A nanobody against 8-oxo-dGTP diphosphatase

How does one protein cover a surface that is greasy in one place, charged in another, and lined with exposed backbone in a third? That is the problem posed by this site on our target, 8-oxo-dGTP diphosphatase. Every structure and every effect on binding here is a computed estimate, untested by experiment.

The target sequence is: MKKHIEVVAAVIIADQQVLCAQRSDSMSLPLLWEFPGGKVEPGESKSTALKREIKEELLCDIVVEDKITTTTYDYDFGVVHLHSYHCTLQTQAPTLTEHKAMKWLNITELQQLAWAPADISTVNMISQFY

The starting nanobody is: QVQLVESGGGLVQAGGSLRLSCAASGFTSDDYPVAWFRRAPGKEREFVAAIEWSSGKTYYADSVKGRFTISRDHAKNTVSLQMNSLRPEDTAVYYCAAWLLAPEYLVSKKGKAYWGQGTRVTVSA

Predicted starting complex, target first:
């Protein structure tokens, strides 16, 4: 049985730096870096899902701006559709709730991190446009 | 019961080679990634290399590309890390990790990773 998973991710940009989050030791894909976000729930728009996930993971509010890309990753067990959006912070600095660490990096520095596979294409795309 | 056992660490001169091995058992699926991480004294664990068991896709940290090779042996149910052209900065405890490859765990914060106890690699100048 092939599952399809709709996922949203926030490319949060402030002062020309990109917020990067590190998955914890206990998570799948441990210690790899990702753009924070999560699964779209039934009946939820992508924008609503993204705001909800960022509030849960970073305790902050975001404005969801333009879509950057949608990428599809065909794993043996299922297909992940990753919808990445440019986002900005409304009021609060991010505070981690589940991730091991976060970094604000210039676009030229993103390639220094070990990214989760689903995020690699987004990193490459950002490096071309921003 | 998932178990990961590393072996192959030791003392080696700079420019030398070592081969690490990670024996994995207890997974109920053939489709689990295995990765090597390392922790140098006073630093956090950092990613080194990973391989997807089923597909054979490989991933490397920039600092080891061209020097390290990750590979799998289906008959032995092991994953190896061949480390060539070793440098003193490669000195670390090396850990293997594996995790469940299920759709709900891949993108969720609730996925589960398993870690070995580590094997020490010391590269002398």
């Amino acid at each position: 049985m092939k599952k399809h998973i709709e996922v949203v991710a926030a490319v949060i940009i402030a002062d020309q730096q990109v917020l990067c989050a590190q998955r914890s030791d206990s998570m799948s894909l441990p210690l790899l870096w990702e753009f924070p976000g999560g699964k779209v729930e039934p009946g939820e728009s992508k924008s609503t899902a993204l705001k909800r996930e960022i509030k849960e993971e970073l305790l902050c509010d975001i404005v969801v701006e333009d879509k950057i890309t949608t990428t599809t990753y065909d794993y043996d067990f299922g297909v992940v559709h990753l919808h990445s959006y440019h986002c900005t912070l409304q009021t609060q600095a991010p505070t981690l709730t589940e991730h091991k660490a976060m970094k604000w990096l210039n676009i030229t520095e993103l390639q220094q991190l070990a990214w989760a596979p689903a995020d690699i294409s987004t990193v490459n795309m950002i490096s071309q446009f921003y | 019961q998932v178990q990961l056992v590393e072996s192959g660490g030791g003392l080696v001169q700079a420019g030398g080679s070592l081969r690490l091995s990670c024996a994995a058992s207890g997974f109920t699926s053939d489709d689990y990634p295995v990765a090597w991480f390392r922790r140098a004294p006073g630093k956090e664990r950092e990613f080194v290399a990973a391989i997807e068991w089923s597909s054979g896709k490989t991933y490397y940290a920039d600092s080891v590309k061209g020097r390290f090779t990750i590979s799998r042996d289906h008959a032995k149910n092991t994953v190896s890390l061949q480390m060539n052209s070793l440098r003193p900065e490669d000195t670390a405890v090396y850990y293997c990790a594996a995790w469940l490859l299920a759709p709900e765990y891949l993108v969720s914060k609730k996925g589960k990773a398993y870690w070995g106890q580590g094997t020490r690699v010391t590269v002398s100048a």

Numbering runs sequentially along each chain, without an antibody scheme, and substitutions are always in the binder. Its CDR3 loop reaches a hydrophobic patch around target V7 and F77, an acidic cluster around target E57, and the target loop from D25 to L32. The starting design is our first running best.

We begin in CDR3. Introduce P103F with G111Y, and what you get is a large decline in predicted binding. P103 had rested against target I5 and F77, while G111 grazed target S26, M27 and S28. The candidate cannot be placed reliably on the target, so crowding by either new ring is only a guess.

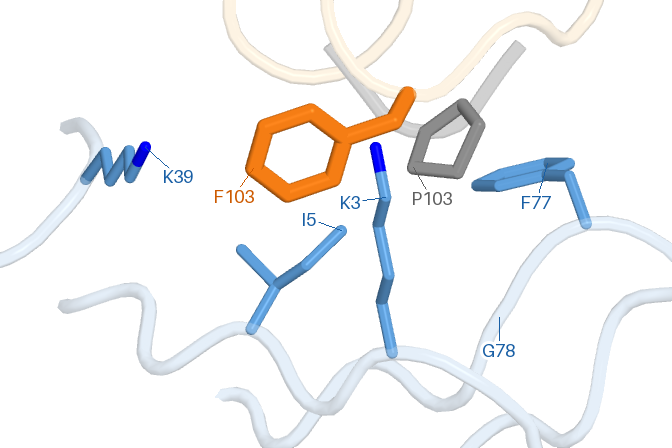
P103F near target I5, K39 and F77, with the old side chain gray, the new one orange and the target's residues blue. Each close-up shows one of several predicted models, with close polar atoms joined by dashes; the discussion ignores those that don't recur across predictions.

Of the running best and a candidate carrying W99M and G111K, the better predicted binder is the running best, by far. W99 had laid its broad ring against target S28, L29 and P30. Methionine may cover that stretch poorly, but the model settles on no dependable arrangement, and either substitution could be responsible.

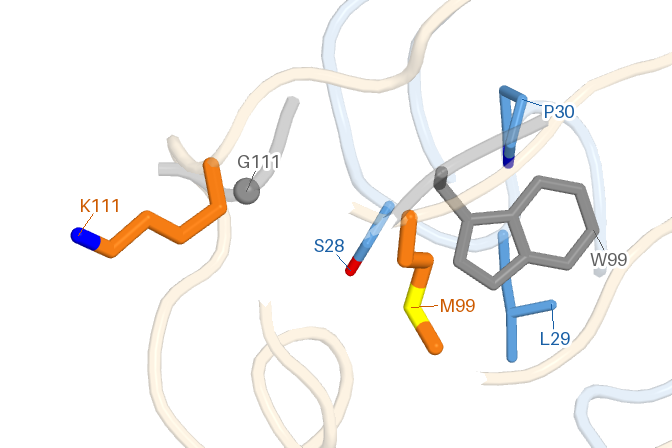
W99M and G111K beside target S28, L29 and P30.

For P103L with L106E, predicted affinity comes out about level. L103 loses proline's hold on target I5 and F77, and E106 gives up leucine's packing on target Y75 and F77 to brush target K39. The salt bridge from binder E44 to target K100 also goes. The contacts do not explain why this costs so little, and we keep the starting design.

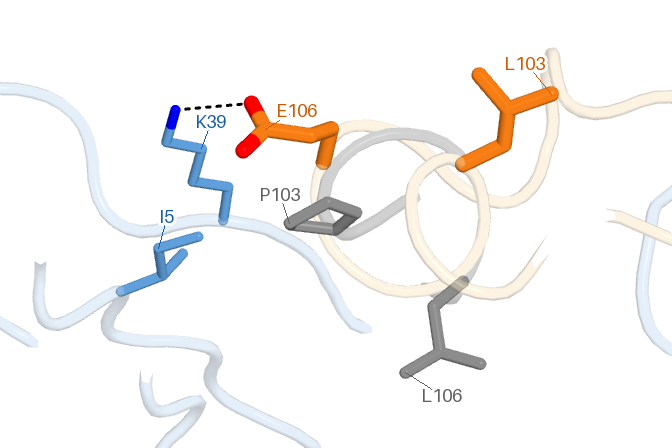
L106E and P103L near target I5 and K39, with the old binder laid onto the new pose.

Next we assess V107F, in CDR3, and this candidate is predicted to bind more strongly than the running best. Valine reached only target V7, whereas phenylalanine reaches target V7, K39, F77 and V80. The larger ring probably fills hydrophobic space that valine left open. Elsewhere, binder R45 gains contact with target L31, and binder E44 loses its bridge to target K100. We carry V107F forward.

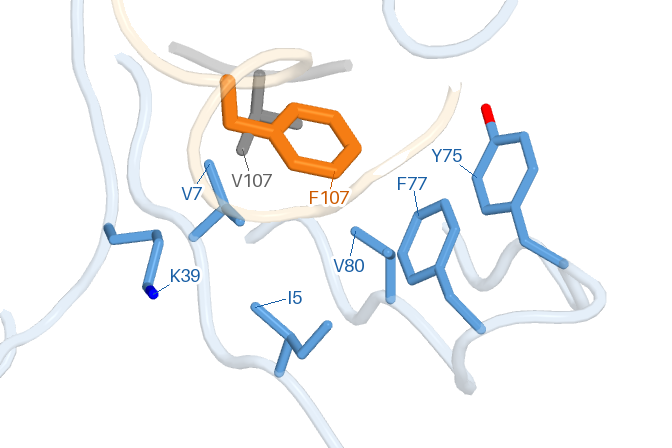
V107F among target V7, K39, F77 and V80.

Were the binder now to take on Y59T and W99M, the expected result would be a large loss of binding. Y59, in CDR2, had leaned on target P117, and W99 on target S28 through P30. No trustworthy complex emerges. Losing aromatic surface is a plausible cause, though we cannot divide the blame.

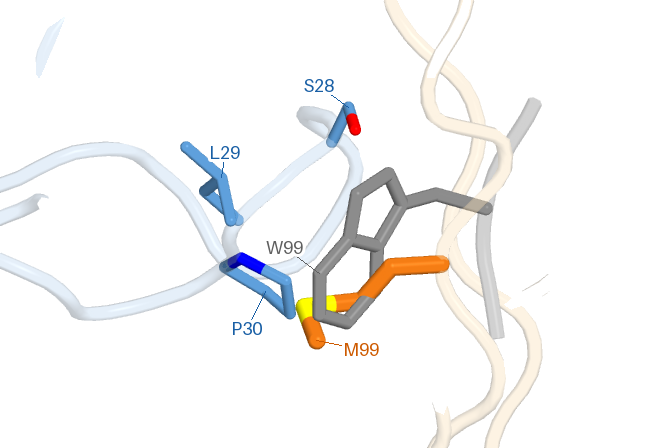
W99M beside target S28, L29 and P30.

Introduce G111P alone, and you get a steep decline in modelled binding. Proline presses on target S26, where glycine had skimmed S26 through S28. Meanwhile binder F107 loses target F77, and binder K109 loses target M27. Glycine allows close approaches and backbone angles that proline forbids, and CDR3 may need that freedom here.

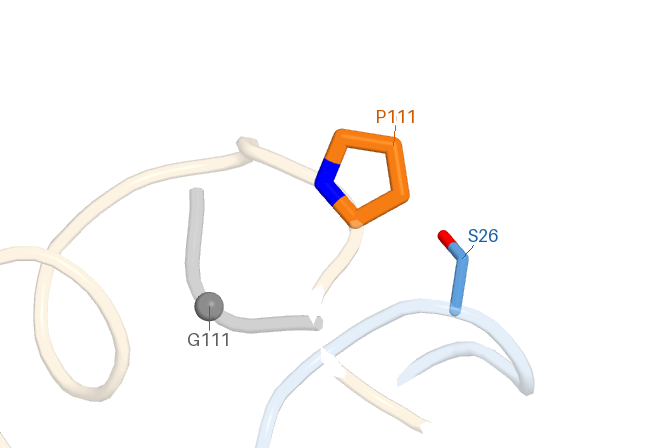
G111P beside target S26, with the old binder laid onto the new pose.

Between the running best and the candidate with E52I and G111A, the prediction strongly favors the running best. Position 52, in CDR2, has no stable target contact before or after, and A111 only grazes target S26. Binder F107 again loses target F77, although binder E44 regains target K100. Even a methyl group may be unwelcome at 111, but E52I could contribute indirectly.

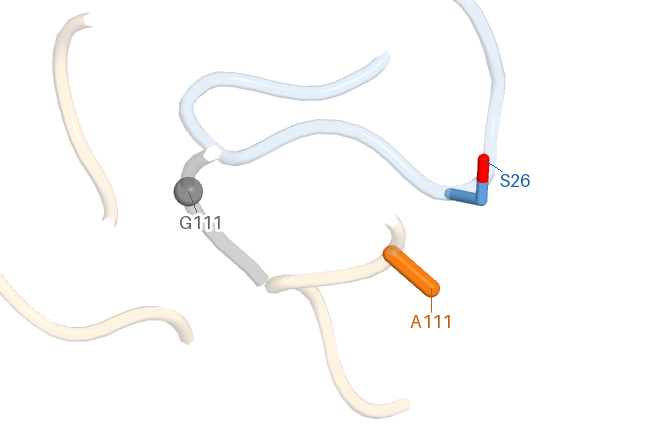
G111A beside target S26, with the old binder superimposed on the new pose.

With F107Q, predicted affinity falls. Glutamine keeps contact with target K39 but gives up target V7, F77 and V80, and binder R45 comes away from target L31. A polar amide is a poor partner for those greasy side chains, which supports our reading of the phenylalanine.

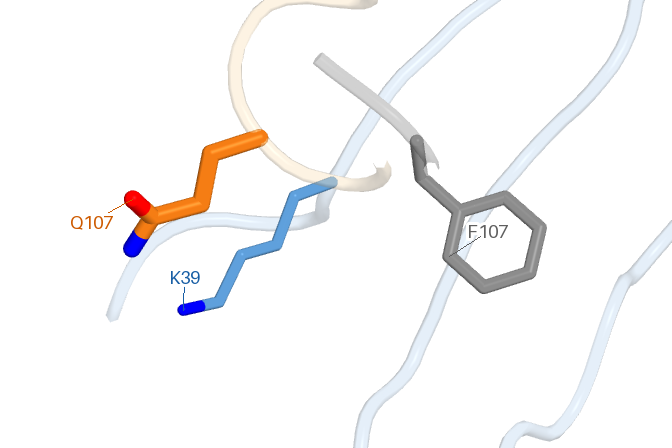
F107Q beside target K39, with the old binder laid onto the new pose.

We turn to CDR1 and assess D31Y, which is predicted to bind less strongly than the running best. Aspartate sat near the like charge of target D76, and tyrosine packs against that residue instead. You might expect relief from repulsion to help, so these contacts leave the result unexplained.

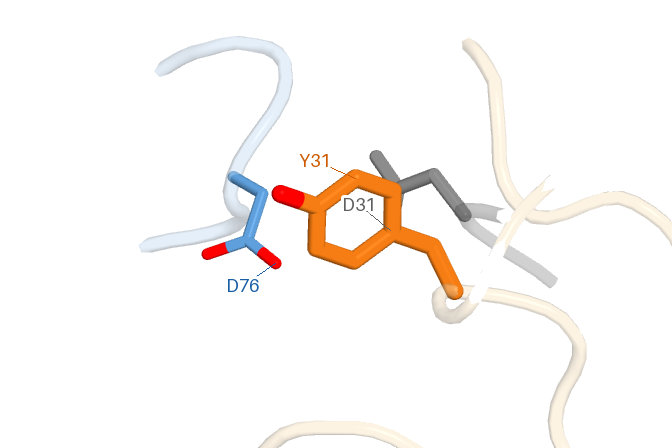
D31Y beside target D76.

Were the binder to take on P33A in CDR1 and A102G in CDR3, the result would be an improvement in predicted binding. Position 33 has no lasting target contact either way, and 102 only brushes target F77 in both. The differences lie elsewhere: binder G111 gains a backbone-to-backbone hydrogen bond with target S28, while binder L101 loses target Y75 and binder F107 loses target F77. Perhaps added flexibility lets the loops settle differently. Neither substitution can claim the credit alone, and both join V107F in the running best.

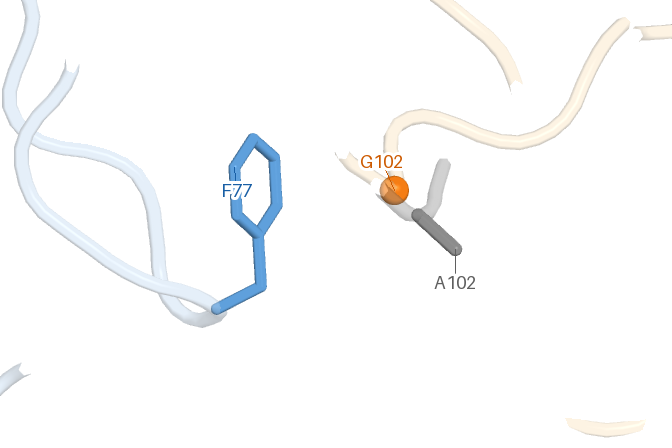
A102G beside target F77.

Introduce K109R with G111Y, and computed binding drops sharply. In CDR3, K109 had formed salt bridges with target E34 and E57, and arginine pairs with target E56 and E98 instead. Y111 makes only glancing contact with the target loop, and the backbone hydrogen bond to target S28 is gone.

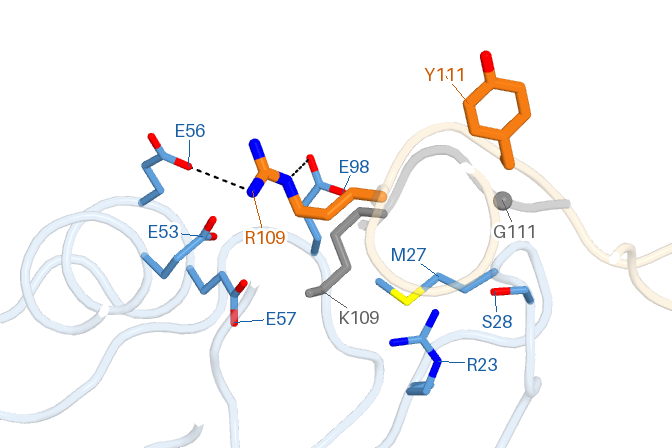
K109R and G111Y near target M27, S28, E56, E57 and E98.

Of the running best and K109R alone, neither is the clearly better predicted binder. Arginine loses target E34 but bridges to target E53, E56, E57 and E98, as suits its broad, positively charged tip. Those pairings bring no evident advantage, so lysine stays. The comparison points to G111Y as the likely source of the previous loss.

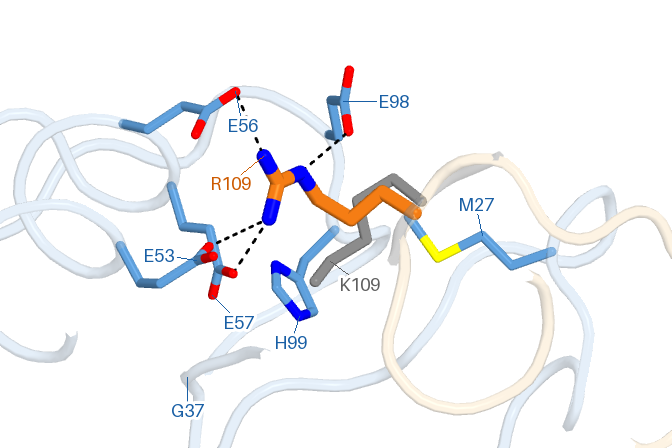
K109R among target E53, E56, E57 and E98.

For K109N, the prediction is again near parity. Asparagine gives up the salt bridges, keeps the packing on target M27 and E98, and hydrogen bonds to E98. It also removes a positive charge near target R23, which may offset the loss. The running best is unchanged.

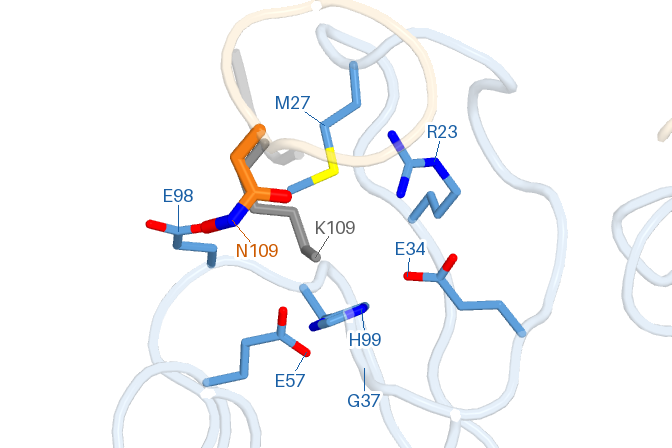
K109N near target R23, M27, E34, E57 and E98.

When we assess F107W, the candidate is expected to bind about as strongly as the running best. Tryptophan sits against target V7 and V80, just as phenylalanine now does. Either ring seems to satisfy this patch, and we retain phenylalanine.

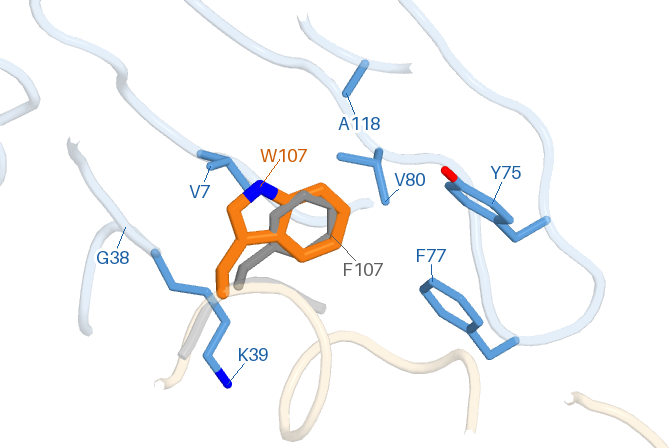
F107W among target V7, Y75, F77 and V80.

Were the binder to take on Y59W and W99V, predicted binding would fall a long way. Y59 had met target P117, and W99 target S28 through P30, but the new complex is too uncertain to read. Every candidate that replaces W99 has fared this way, which suggests its ring matters, although each carries a second substitution.

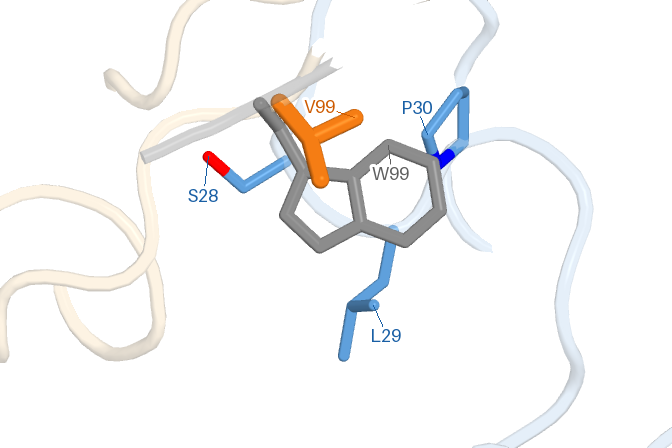
W99V beside target S28, L29 and P30.

Introduce P103A, and you get essentially no shift in modelled binding. Alanine preserves proline's contacts with target I5 and F77, and binder F107 picks up target A118. The proline ring appears dispensable, but with nothing gained, P103 stays.

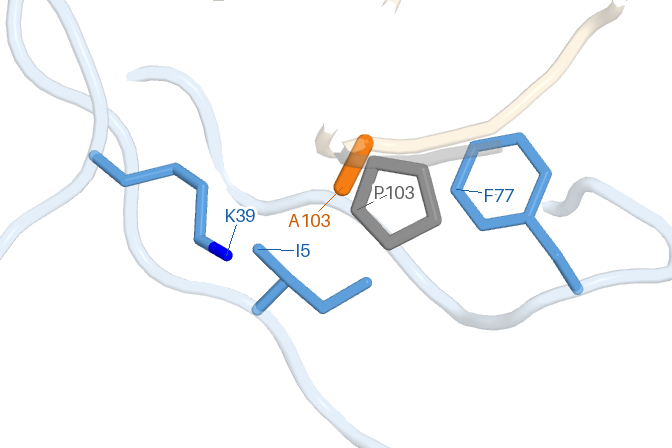
P103A near target I5, K39 and F77.

Of the running best and the candidate with K109H and G111L, the better predicted binder is the running best. Histidine replaces lysine's salt bridges with hydrogen bonds to target R23, E34 and E98. L111 lightly touches target S26 and M27 and lacks the backbone bond to target S28. Given the earlier candidates, leucine is the likelier cause, though this pair does not isolate it.

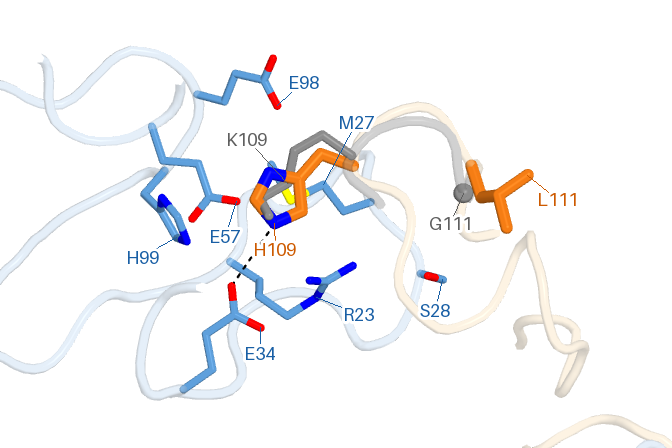
K109H and G111L near target R23, M27, S28, E34 and E98.

The best design overall therefore carries P33A, A102G and V107F. It is predicted to bind far better than the start, with a confidently modelled interface.

Its sequence is: QVQLVESGGGLVQAGGSLRLSCAASGFTSDDYAVAWFRRAPGKEREFVAAIEWSSGKTYYADSVKGRFTISRDHAKNTVSLQMNSLRPEDTAVYYCAAWLLGPEYLFSKKGKAYWGQGTRVTVSA

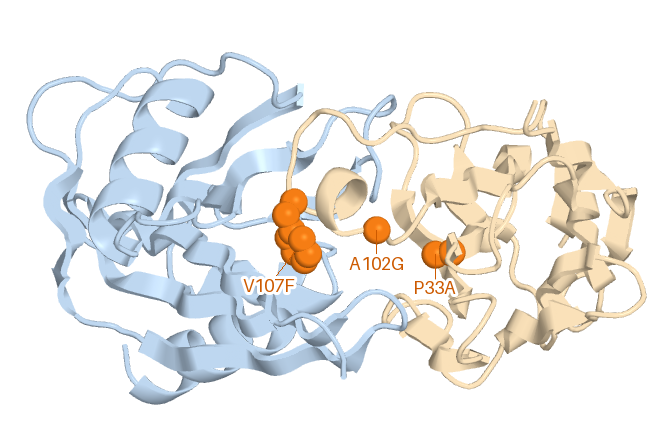
The whole final complex, with the target pale blue, the binder pale orange and the side chains that differ from the start as orange spheres.

So what does this target want from a binder? On the hydrophobic patch, the predictions favor an aromatic ring at binder 107 against target V7 and V80, with phenylalanine or tryptophan preferred to valine or glutamine. Binder L101, P103 and L106 gather around target F77, though 103 and 106 tolerate some change. At the acidic cluster, binder 109 can be lysine, arginine or asparagine, so a polar side chain seems sufficient and additional salt bridges earn nothing evident.

Along the target loop, the predictions favor glycine at binder 111, bonded through its backbone to target S28, and probably the broad ring of binder W99. They also favor binder A33 and G102 taken together. The binder's framework residues F37, R45, F47 and W115 cover more of that loop, and its Y59 meets target P117, though none was varied alone. The things to avoid, on these predictions, are adding a side chain at binder 111, giving up the ring at 107 or probably at 99, and putting tyrosine at 31, however tempting it looks to remove that charge.